Scientist: The target is the bacterial thiamine biosynthesis protein ThiS: MNRVNFKIYINGKEFIIKENTTLTQLIEKLDLGKKSFALAVNSEVIKKENFESFIILPHSKIEIISAVGGG

The starting binder is a nanobody, numbered sequentially along its chain: QVQLQQSGGGLVQAGGSLRLSCAASGRTFSIAAMGWFRQAPGKEREFVGGIRWSSGRTTYADSVRGRFTISRDDAKATVYLQMNSLKPEDTAVYYCATTNYLDRDLPDGEDLIWGQGTQVTVSS

Predicted structure:
């Protein structure tokens, strides 16, 4: 089976994902699909329209910033 | 590095209840999922149930569905197993497990971090 997995970092915390994971899939795994946020990969902001075609590479540093929350 | 500390367990009469706890600690620890396995004498370790950390979605083995409930306290990095209507066949060592793999609820095998185990004995 296809079990190539690798490390990434989300807001400084280490997670493991499988190869060929898109940003869309990542957002679904994080339960953020209904939420407002900005996302950067390796310090480059990625527009939501490009999430589906963006394949996450090993050791990517992903920053997710919530836009709203009051807290 | 990452440690899981289990508590709870013990001896209980059939029909009784127990609550198990498992707290995660360690630097830079991240939780994608946590859950519970059990191993009865002479049997292979089996999945009991788990929870996806971000959504709170739970999954249970058929043998415990409706009797066991998993919950979490995110602030304490702690998962709980509430076991109701216990039966003698629930007798086992219960292990909590955690993973930082996002692509599945709880991966099998070597990718899990395991707790020390807690004996649960259900007598008739």
């Amino acid at each position: 089976m296809n079990r190539v997995n690798f490390k990434i970092y989300i807001n400084g915390k280490e997670f493991i994902i499988k190869e060929n994971t898109t940003l869309t899939q990542l957002i679904e795994k994080l339960d953020l699909g209904k939420k407002s946020f900005a996302l950067a990969v390796n310090s480059e902001v990625i527009k939501k329209e490009n999430f589906e075609s963006f394949i996450i590479l090993p050791h990517s540093k992903i920053e997710i910033i919530s836009a709203v929350g009051g807290g | 590095q990452v440690q899981l500390q289990q508590s709870g367990g013990g001896l209980v009469q059939a029909g009784g209840s127990l609550r198990l706890s498992c707290a995660a600690s360690g630097r830079t620890f991240s939780i994608a999922a946590m859950g519970w396995f059990r191993q009865a004498p002479g049997k292979e370790r089996e999945f009991v149930g788990g929870i996806r950390w971000s959504s709170g979605r739970t999954t249970y083995a058929d043998s415990v569905r409706g009797r066991f409930t998993i919950s979490r306290d995110d602030a304490k990095a702690t998962v709980y197993l509430q076991m109701n209507s216990l039966k003698p066949e629930d007798t086992a060592v219960y292990y909590c497990a955690t993973t930082n793999y996002l692509d599945r609820d709880l991966p099998d095998g070597e990718d899990l971090i395991w707790g020390q185990g807690t004996q649960v004995t259900v007598s008739s």

Where do they meet?

Colleague: Mainly along the target's strand from Lys13 to Lys18, and at its helix residues Lys29 and Leu30 and neighboring Asp31. The binder's CDR3 pairs backbone to backbone with target Ile16 through Asn100 and Leu102. CDR1 lies against target Phe15, and CDR2 meets the helix end. These structures and binding effects, however plausible, are all computed, not measured.

Scientist: If the first step swaps in N100Q, L102F, D103G and R104P, does the binder hold on any differently?

Colleague: Yes, its predicted hold is far weaker. Binder Leu102 originally nestles against target Phe15, Ile17 and Leu30, with Asp103 against target Lys18, but the variant has no reliable placement. A bulkier ring and an altered loop backbone are both suspects.

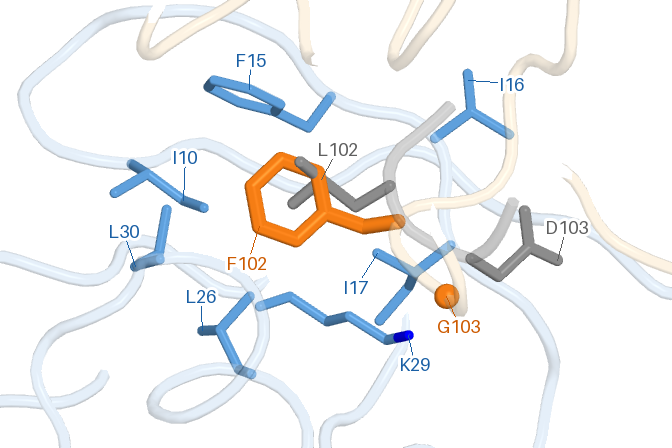
L102F and D103G near target Phe15, Ile17 and Leu30, with old side chains gray, new ones orange and target residues blue. In every panel, a dashed line is a polar contact in that particular model; some don't hold up in repeat predictions, and the text doesn't count them.

Scientist: Are S30W, S54R, L102Q and D103L likely to make it stickier?

Colleague: No, likely much less sticky, and no dependable complex emerges. Two small binder serines, touching target Phe15 and Leu30, become bulky, and the greasy Leu102 turns polar. Any of these could spoil the fit.

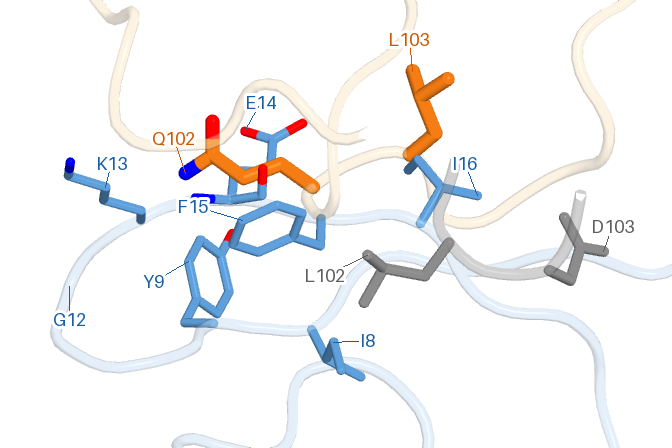
L102Q and D103L, laid onto the earlier pose, with target Lys13 through Ile16.

Scientist: Is binding lost with N100Q and L102I?

Colleague: Yes, predicted binding declines steeply, leaving the position uncertain. The changes look mild, but affect both binder residues that hydrogen-bond to target Ile16. Glutamine is longer and isoleucine branches nearer the backbone, so either might disturb the pairing.

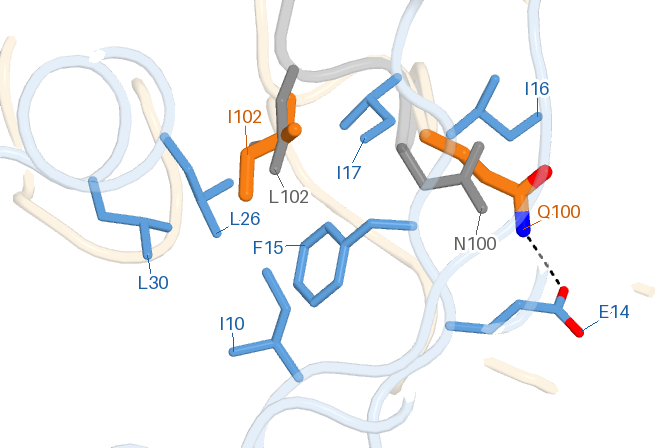
L102I and N100Q near target Phe15, Ile16 and Ile17.

Scientist: With T28M, R52K, Y101H and L112N, does it still hold on as well?

Colleague: Yes, and the predictions say even better, making this the current lead. Binder Met28 newly brushes target Lys13, His101 keeps the packing on target Ile16, and Asn112 makes no lasting contact. Lys52 only grazes target Lys29, where arginine had a hydrogen bond. Binder Asp103 gains a salt bridge to target Lys18, which may help, but no single substitution can take credit.

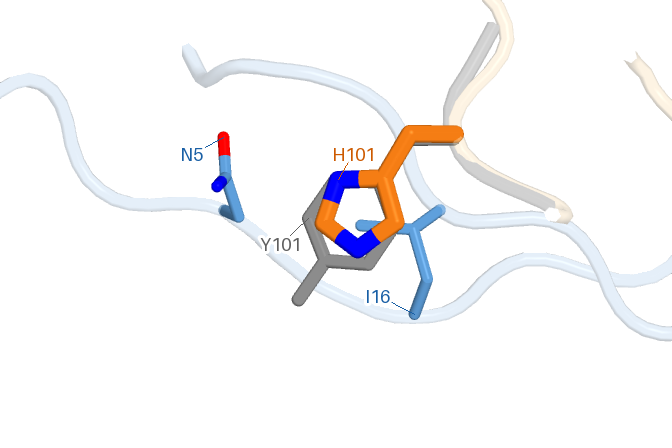
Y101H beside target Asn5 and Ile16.

Scientist: Does adding F29P change its hold?

Colleague: Yes, it is predicted to hold better, so the current lead gains Pro29. The contacts hardly explain it: the phenylalanine had no steady partner, proline just skims target Lys13, and binder Ser30 stops packing there. Perhaps proline stiffens CDR1 in a useful shape.

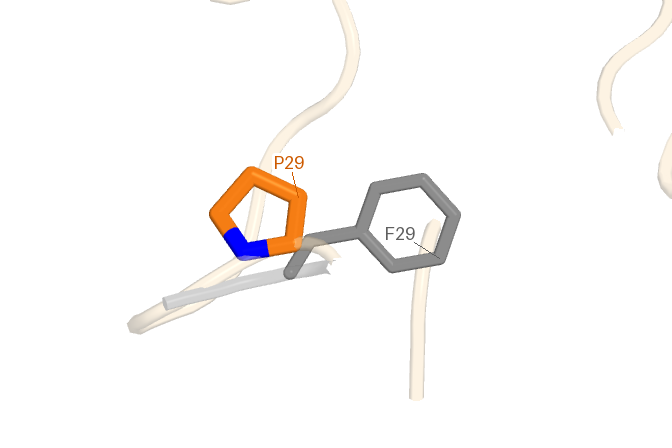
F29P, with no target residue close enough to draw.

Scientist: Is S30G likely to make it stickier?

Colleague: No, likely about unchanged, so the current lead keeps serine. Binder Ser30 packs against target Phe15 and hydrogen-bonds to the backbone of target Glu14. Glycine gives up the packing but bonds to Glu14 through its own backbone, so the side chain seems dispensable.

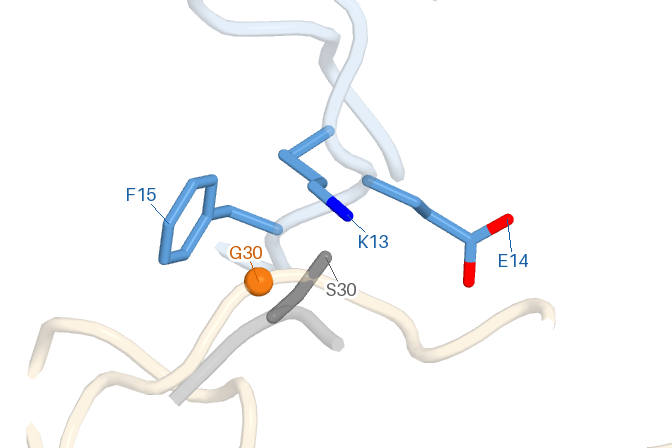
S30G beside target Lys13, Glu14 and Phe15.

Scientist: Is binding lost with N100Q and H101Y?

Colleague: Yes, computed binding drops sharply. In the current lead, binder Asn100 hydrogen-bonds to target Glu14's backbone and packs on Phe15. Glutamine loses both, keeping only the Ile16 backbone bond, while either ring at 101 rests on Ile16. CDR2's bonds also rearrange, but the losses at 100 look the likelier cause.

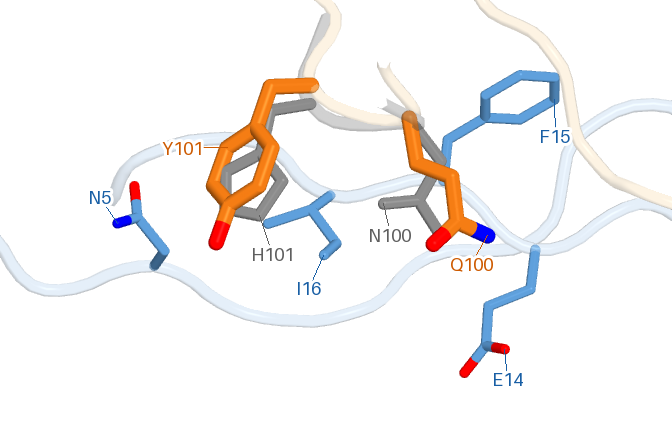
N100Q and H101Y with target Asn5 and Glu14 through Ile16.

Scientist: With S30G and H101Y together, does it hold on as well?

Colleague: Yes, and better in the modelling; both enter the current lead. Binder Gly30 only lightly touches the target strand, but the restored Tyr101 reaches target Asn5 as well as Ile16, and binder Ser54 gains a hydrogen bond to target Asp31. Since S30G alone changes little, the larger ring probably helps, at least alongside glycine.

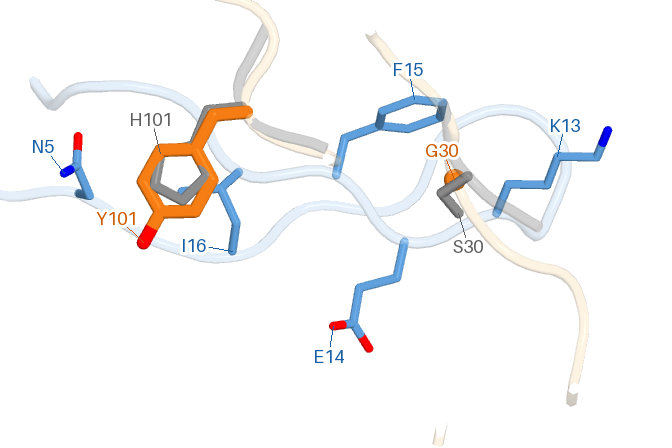
S30G and H101Y with target Asn5 and Lys13 through Ile16.

Scientist: If we swap in M28R, G30R, S55L and L102Y, is the hold any different?

Colleague: Yes, it is expected to be far poorer, with no trustworthy docking. Binder Met28 had been resting on target Gly12, and Ser55 on Asp31. The new arginines may be repelled by target Lys13, and tyrosine may overfill the binder's Leu102 site, but the effects can't be separated.

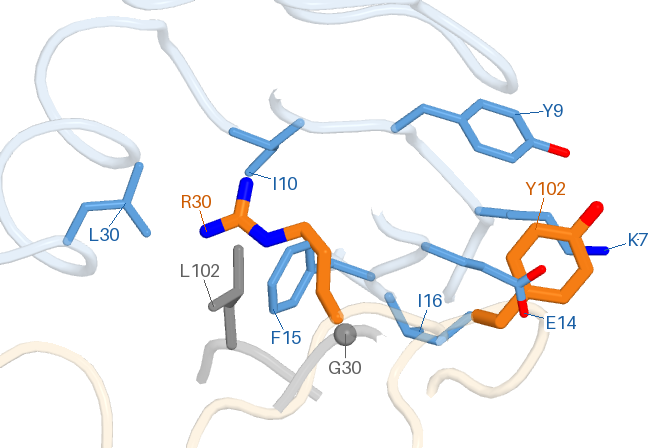
L102Y and G30R, laid onto the earlier pose, near target Glu14, Phe15 and Leu30.

Scientist: Are P29G, S54N, N100G and Y101F likely to make it stickier?

Colleague: No, likely far less sticky. Binder Phe101 spreads onto target Ile17 and Lys18, but Gly100 loses the Glu14 and Phe15 contacts, and Asn54 loses serine's hydrogen bonds to target Lys29 and Asp31. Two new glycines may also loosen the loops. The wider ring contact apparently can't compensate.

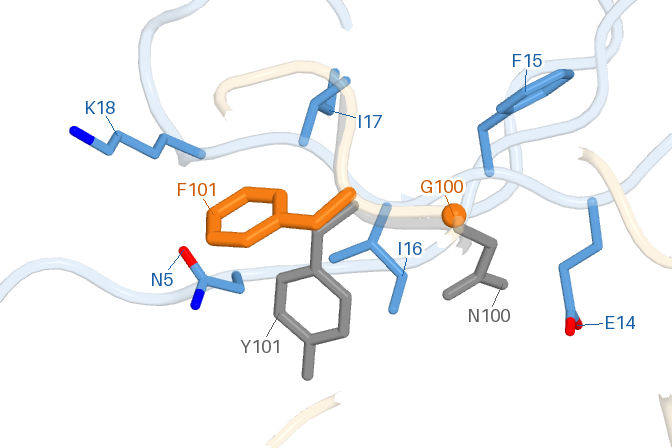
Y101F and N100G with target Asn5 and Glu14 through Lys18.

Scientist: Is binding lost with G30I and S55P?

Colleague: Yes, heavily in the predictions, and the binder shifts position. Its Ile30 packs on target Ile10, Phe15 and Leu30, which glycine at most grazed. But Pro55, lacking a backbone NH, loses target Asp31, and binder Ser54 leaves Lys29 and Leu30. The new hydrophobic contacts seem to come at the expense of CDR2's grip.

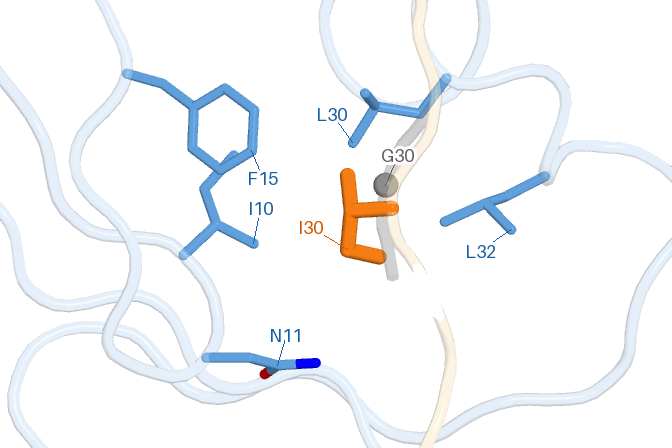
G30I near target Ile10, Phe15 and Leu30, with the old binder laid onto the new pose.

Scientist: With I31L, A32T, S54T and L102M, does it still hold on as well?

Colleague: No, the modelled hold is much weaker. Binder residues 31 and 32 still just brush target Phe15, and Met102 keeps leucine's contacts while adding target Lys29. Binder Thr54 loses target Asp31, and Met28 leaves Gly12. Those modest changes don't fully explain so large a drop.

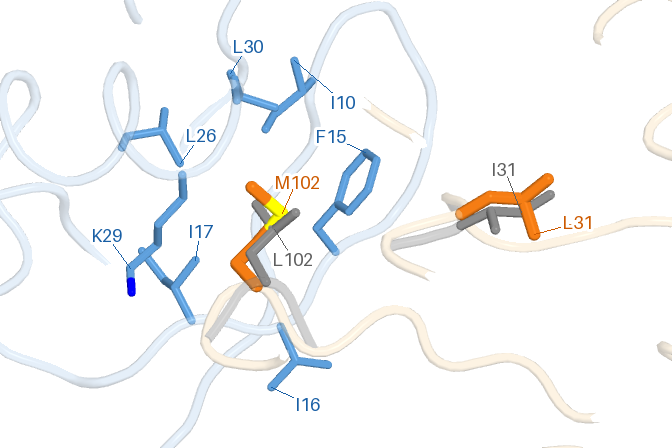
L102M and I31L near target Phe15, Ile17, Lys29 and Leu30.

Scientist: Do S55T, N100R, Y101K and L102T change its hold?

Colleague: Yes, it is predicted to lose hold badly, with no credible arrangement on the target. The binder's whole strand-pairing stretch changes: two positive side chains arrive near a lysine-rich surface, and threonine offers less than leucine to the hydrophobic patch. Either could contribute.

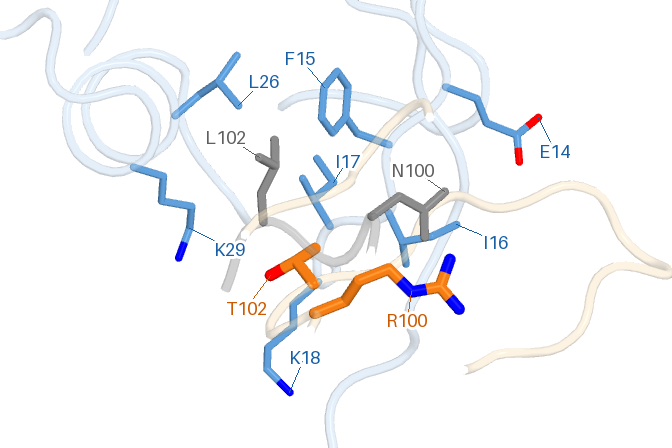
L102T and N100R, laid onto the earlier pose, with target Glu14 through Lys18.

Scientist: Are S54I and Y101I likely to make it stickier?

Colleague: No, likely much less so. Binder Ile54 packs on target Leu30 and Leu32 but has no hydroxyl for serine's hydrogen bonds. Ile101 keeps target Ile16 and loses Asn5, and the binder's salt bridge to Lys18 goes too. Gains elsewhere, around target Phe15 and Asp31, don't appear to make up for that.

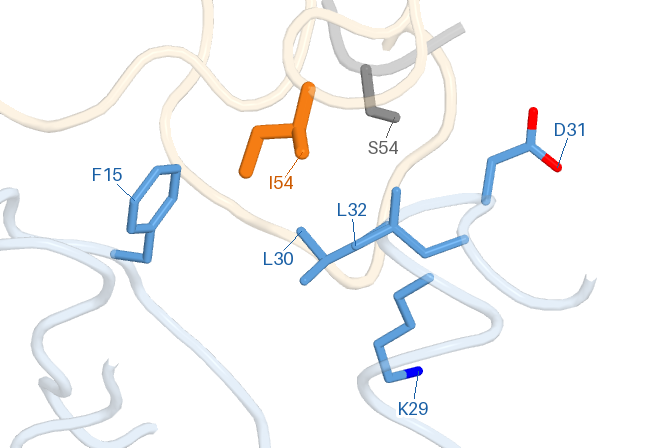
S54I with target Phe15 and Lys29 through Leu32.

Scientist: Is binding lost with K52R?

Colleague: Yes, predicted binding declines. In the current lead, binder Lys52 hydrogen-bonds to target Lys29's backbone, whereas arginine only grazes that residue. Binder Ser54 loses its bond there too, and Asp103 trades its salt bridge for a bond to target Lys18's backbone. The charge is unchanged, so lysine's slimmer tip probably fits this arrangement better.

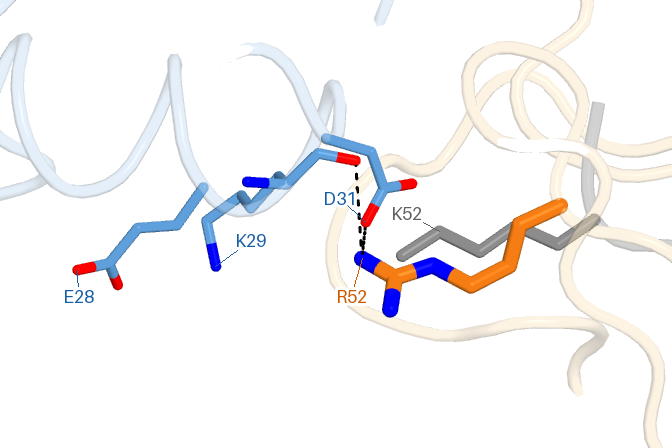
K52R near target Glu28, Lys29 and Asp31.

Scientist: With M28T, G30S, N100Q and R104P, does it hold on as well?

Colleague: No, far less well by prediction, and its placement becomes unreliable. The first two restore starting residues, so suspicion falls more on CDR3. There glutamine replaces the asparagine fitted against target Glu14 and Phe15, and proline may bend the loop, although binder Arg104 has no steady contact itself.

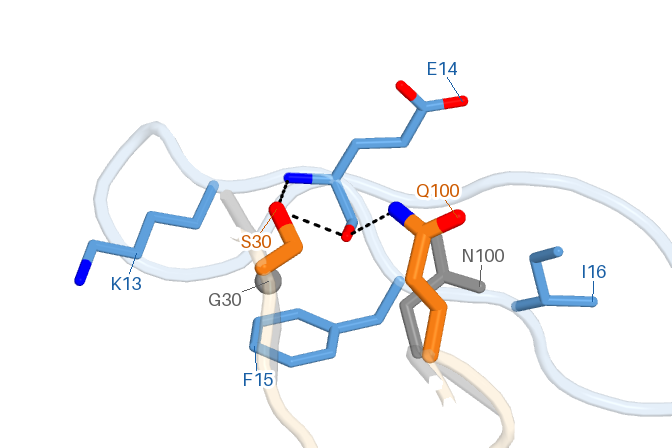
N100Q and G30S with target Lys13 through Ile16.

Scientist: If we swap in S55V, does it hold on any differently?

Colleague: Yes, its computed hold weakens. Binder Val55 still packs on target Asp31, but the backbone hydrogen bond disappears, as do Ser54's bond to Asp31 and Met28's contact with target Gly12. A branched, nonpolar side chain may keep the loop from settling against that carboxylate.

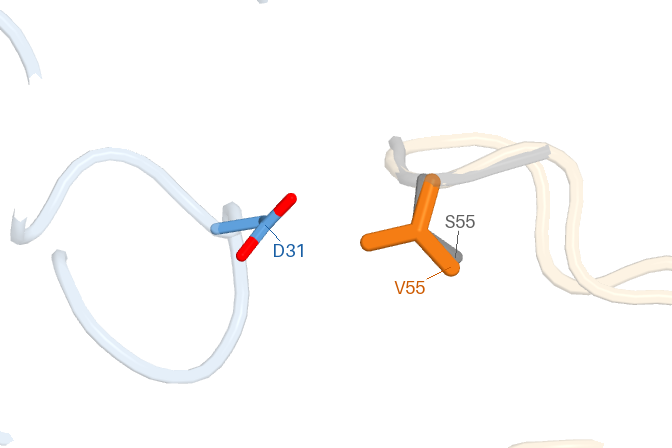
S55V beside target Asp31.

Scientist: Is N100Q by itself likely to make it stickier?

Colleague: No, likely less sticky. Binder Gln100 keeps the hydrogen bonds to target Glu14 and Ile16 this time, but packs on Ile16 instead of Phe15. One extra methylene seems enough to impair the fit, which may account for part of the larger declines when other substitutions accompany it.

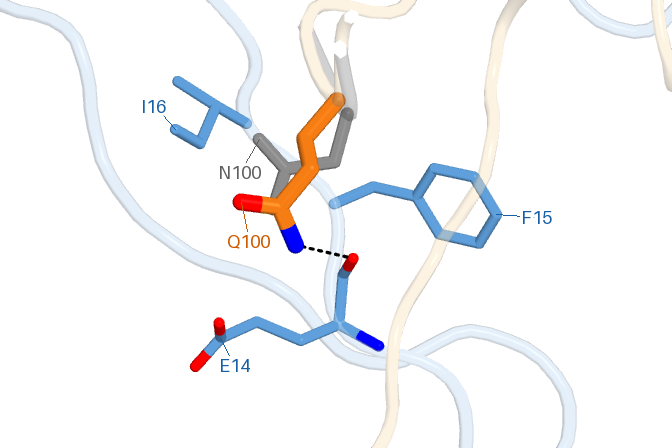
N100Q with target Glu14, Phe15 and Ile16.

Scientist: Which design comes out best overall?

Colleague: The one from the S30G and H101Y step: QVQLQQSGGGLVQAGGSLRLSCAASGRMPGIAAMGWFRQAPGKEREFVGGIKWSSGRTTYADSVRGRFTISRDDAKATVYLQMNSLKPEDTAVYYCATTNYLDRDLPDGEDNIWGQGTQVTVSS

It differs from the start by T28M, F29P, S30G, R52K and L112N, and is predicted to bind far better, with a confidently modelled interface.

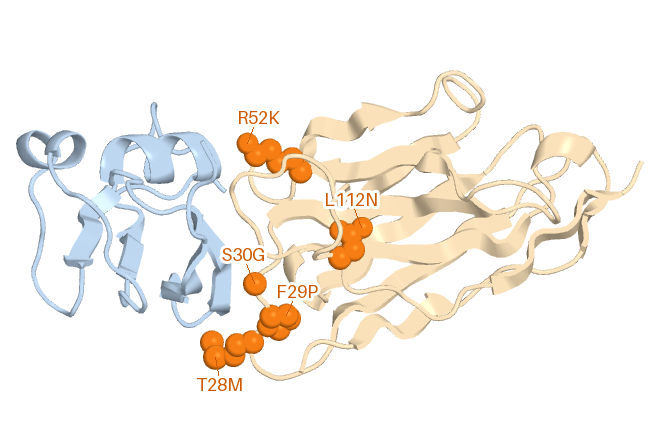
The final complex, target pale blue and binder pale orange, with side chains that differ from the start as orange spheres.

Scientist: So what does this target want from a binder?

Colleague: The predictions favor a CDR3 that pairs with the backbone of target Ile16. That means a short amide at binder position 100 against target Glu14 and Phe15, tyrosine at 101 over Asn5 and Ile16, leucine at 102 on Phe15, Ile17 and Leu30, and aspartate at 103 facing Lys18. In CDR2 they favor lysine at 52 and small, polar serines at 54 and 55, hydrogen-bonding to target Lys29 and Asp31. In CDR1 they favor proline at 29 and a small residue at 30, with Met28 resting on target Gly12.

They disfavor glutamine at binder position 100, arginine at 52 and valine at 55. Replacing Ser54 or Leu102, or adding bulk at 30, also looks unwise, though those substitutions only appear in combination. Extra hydrophobic contact is not predicted to pay when it costs the hydrogen bonds that position the loops.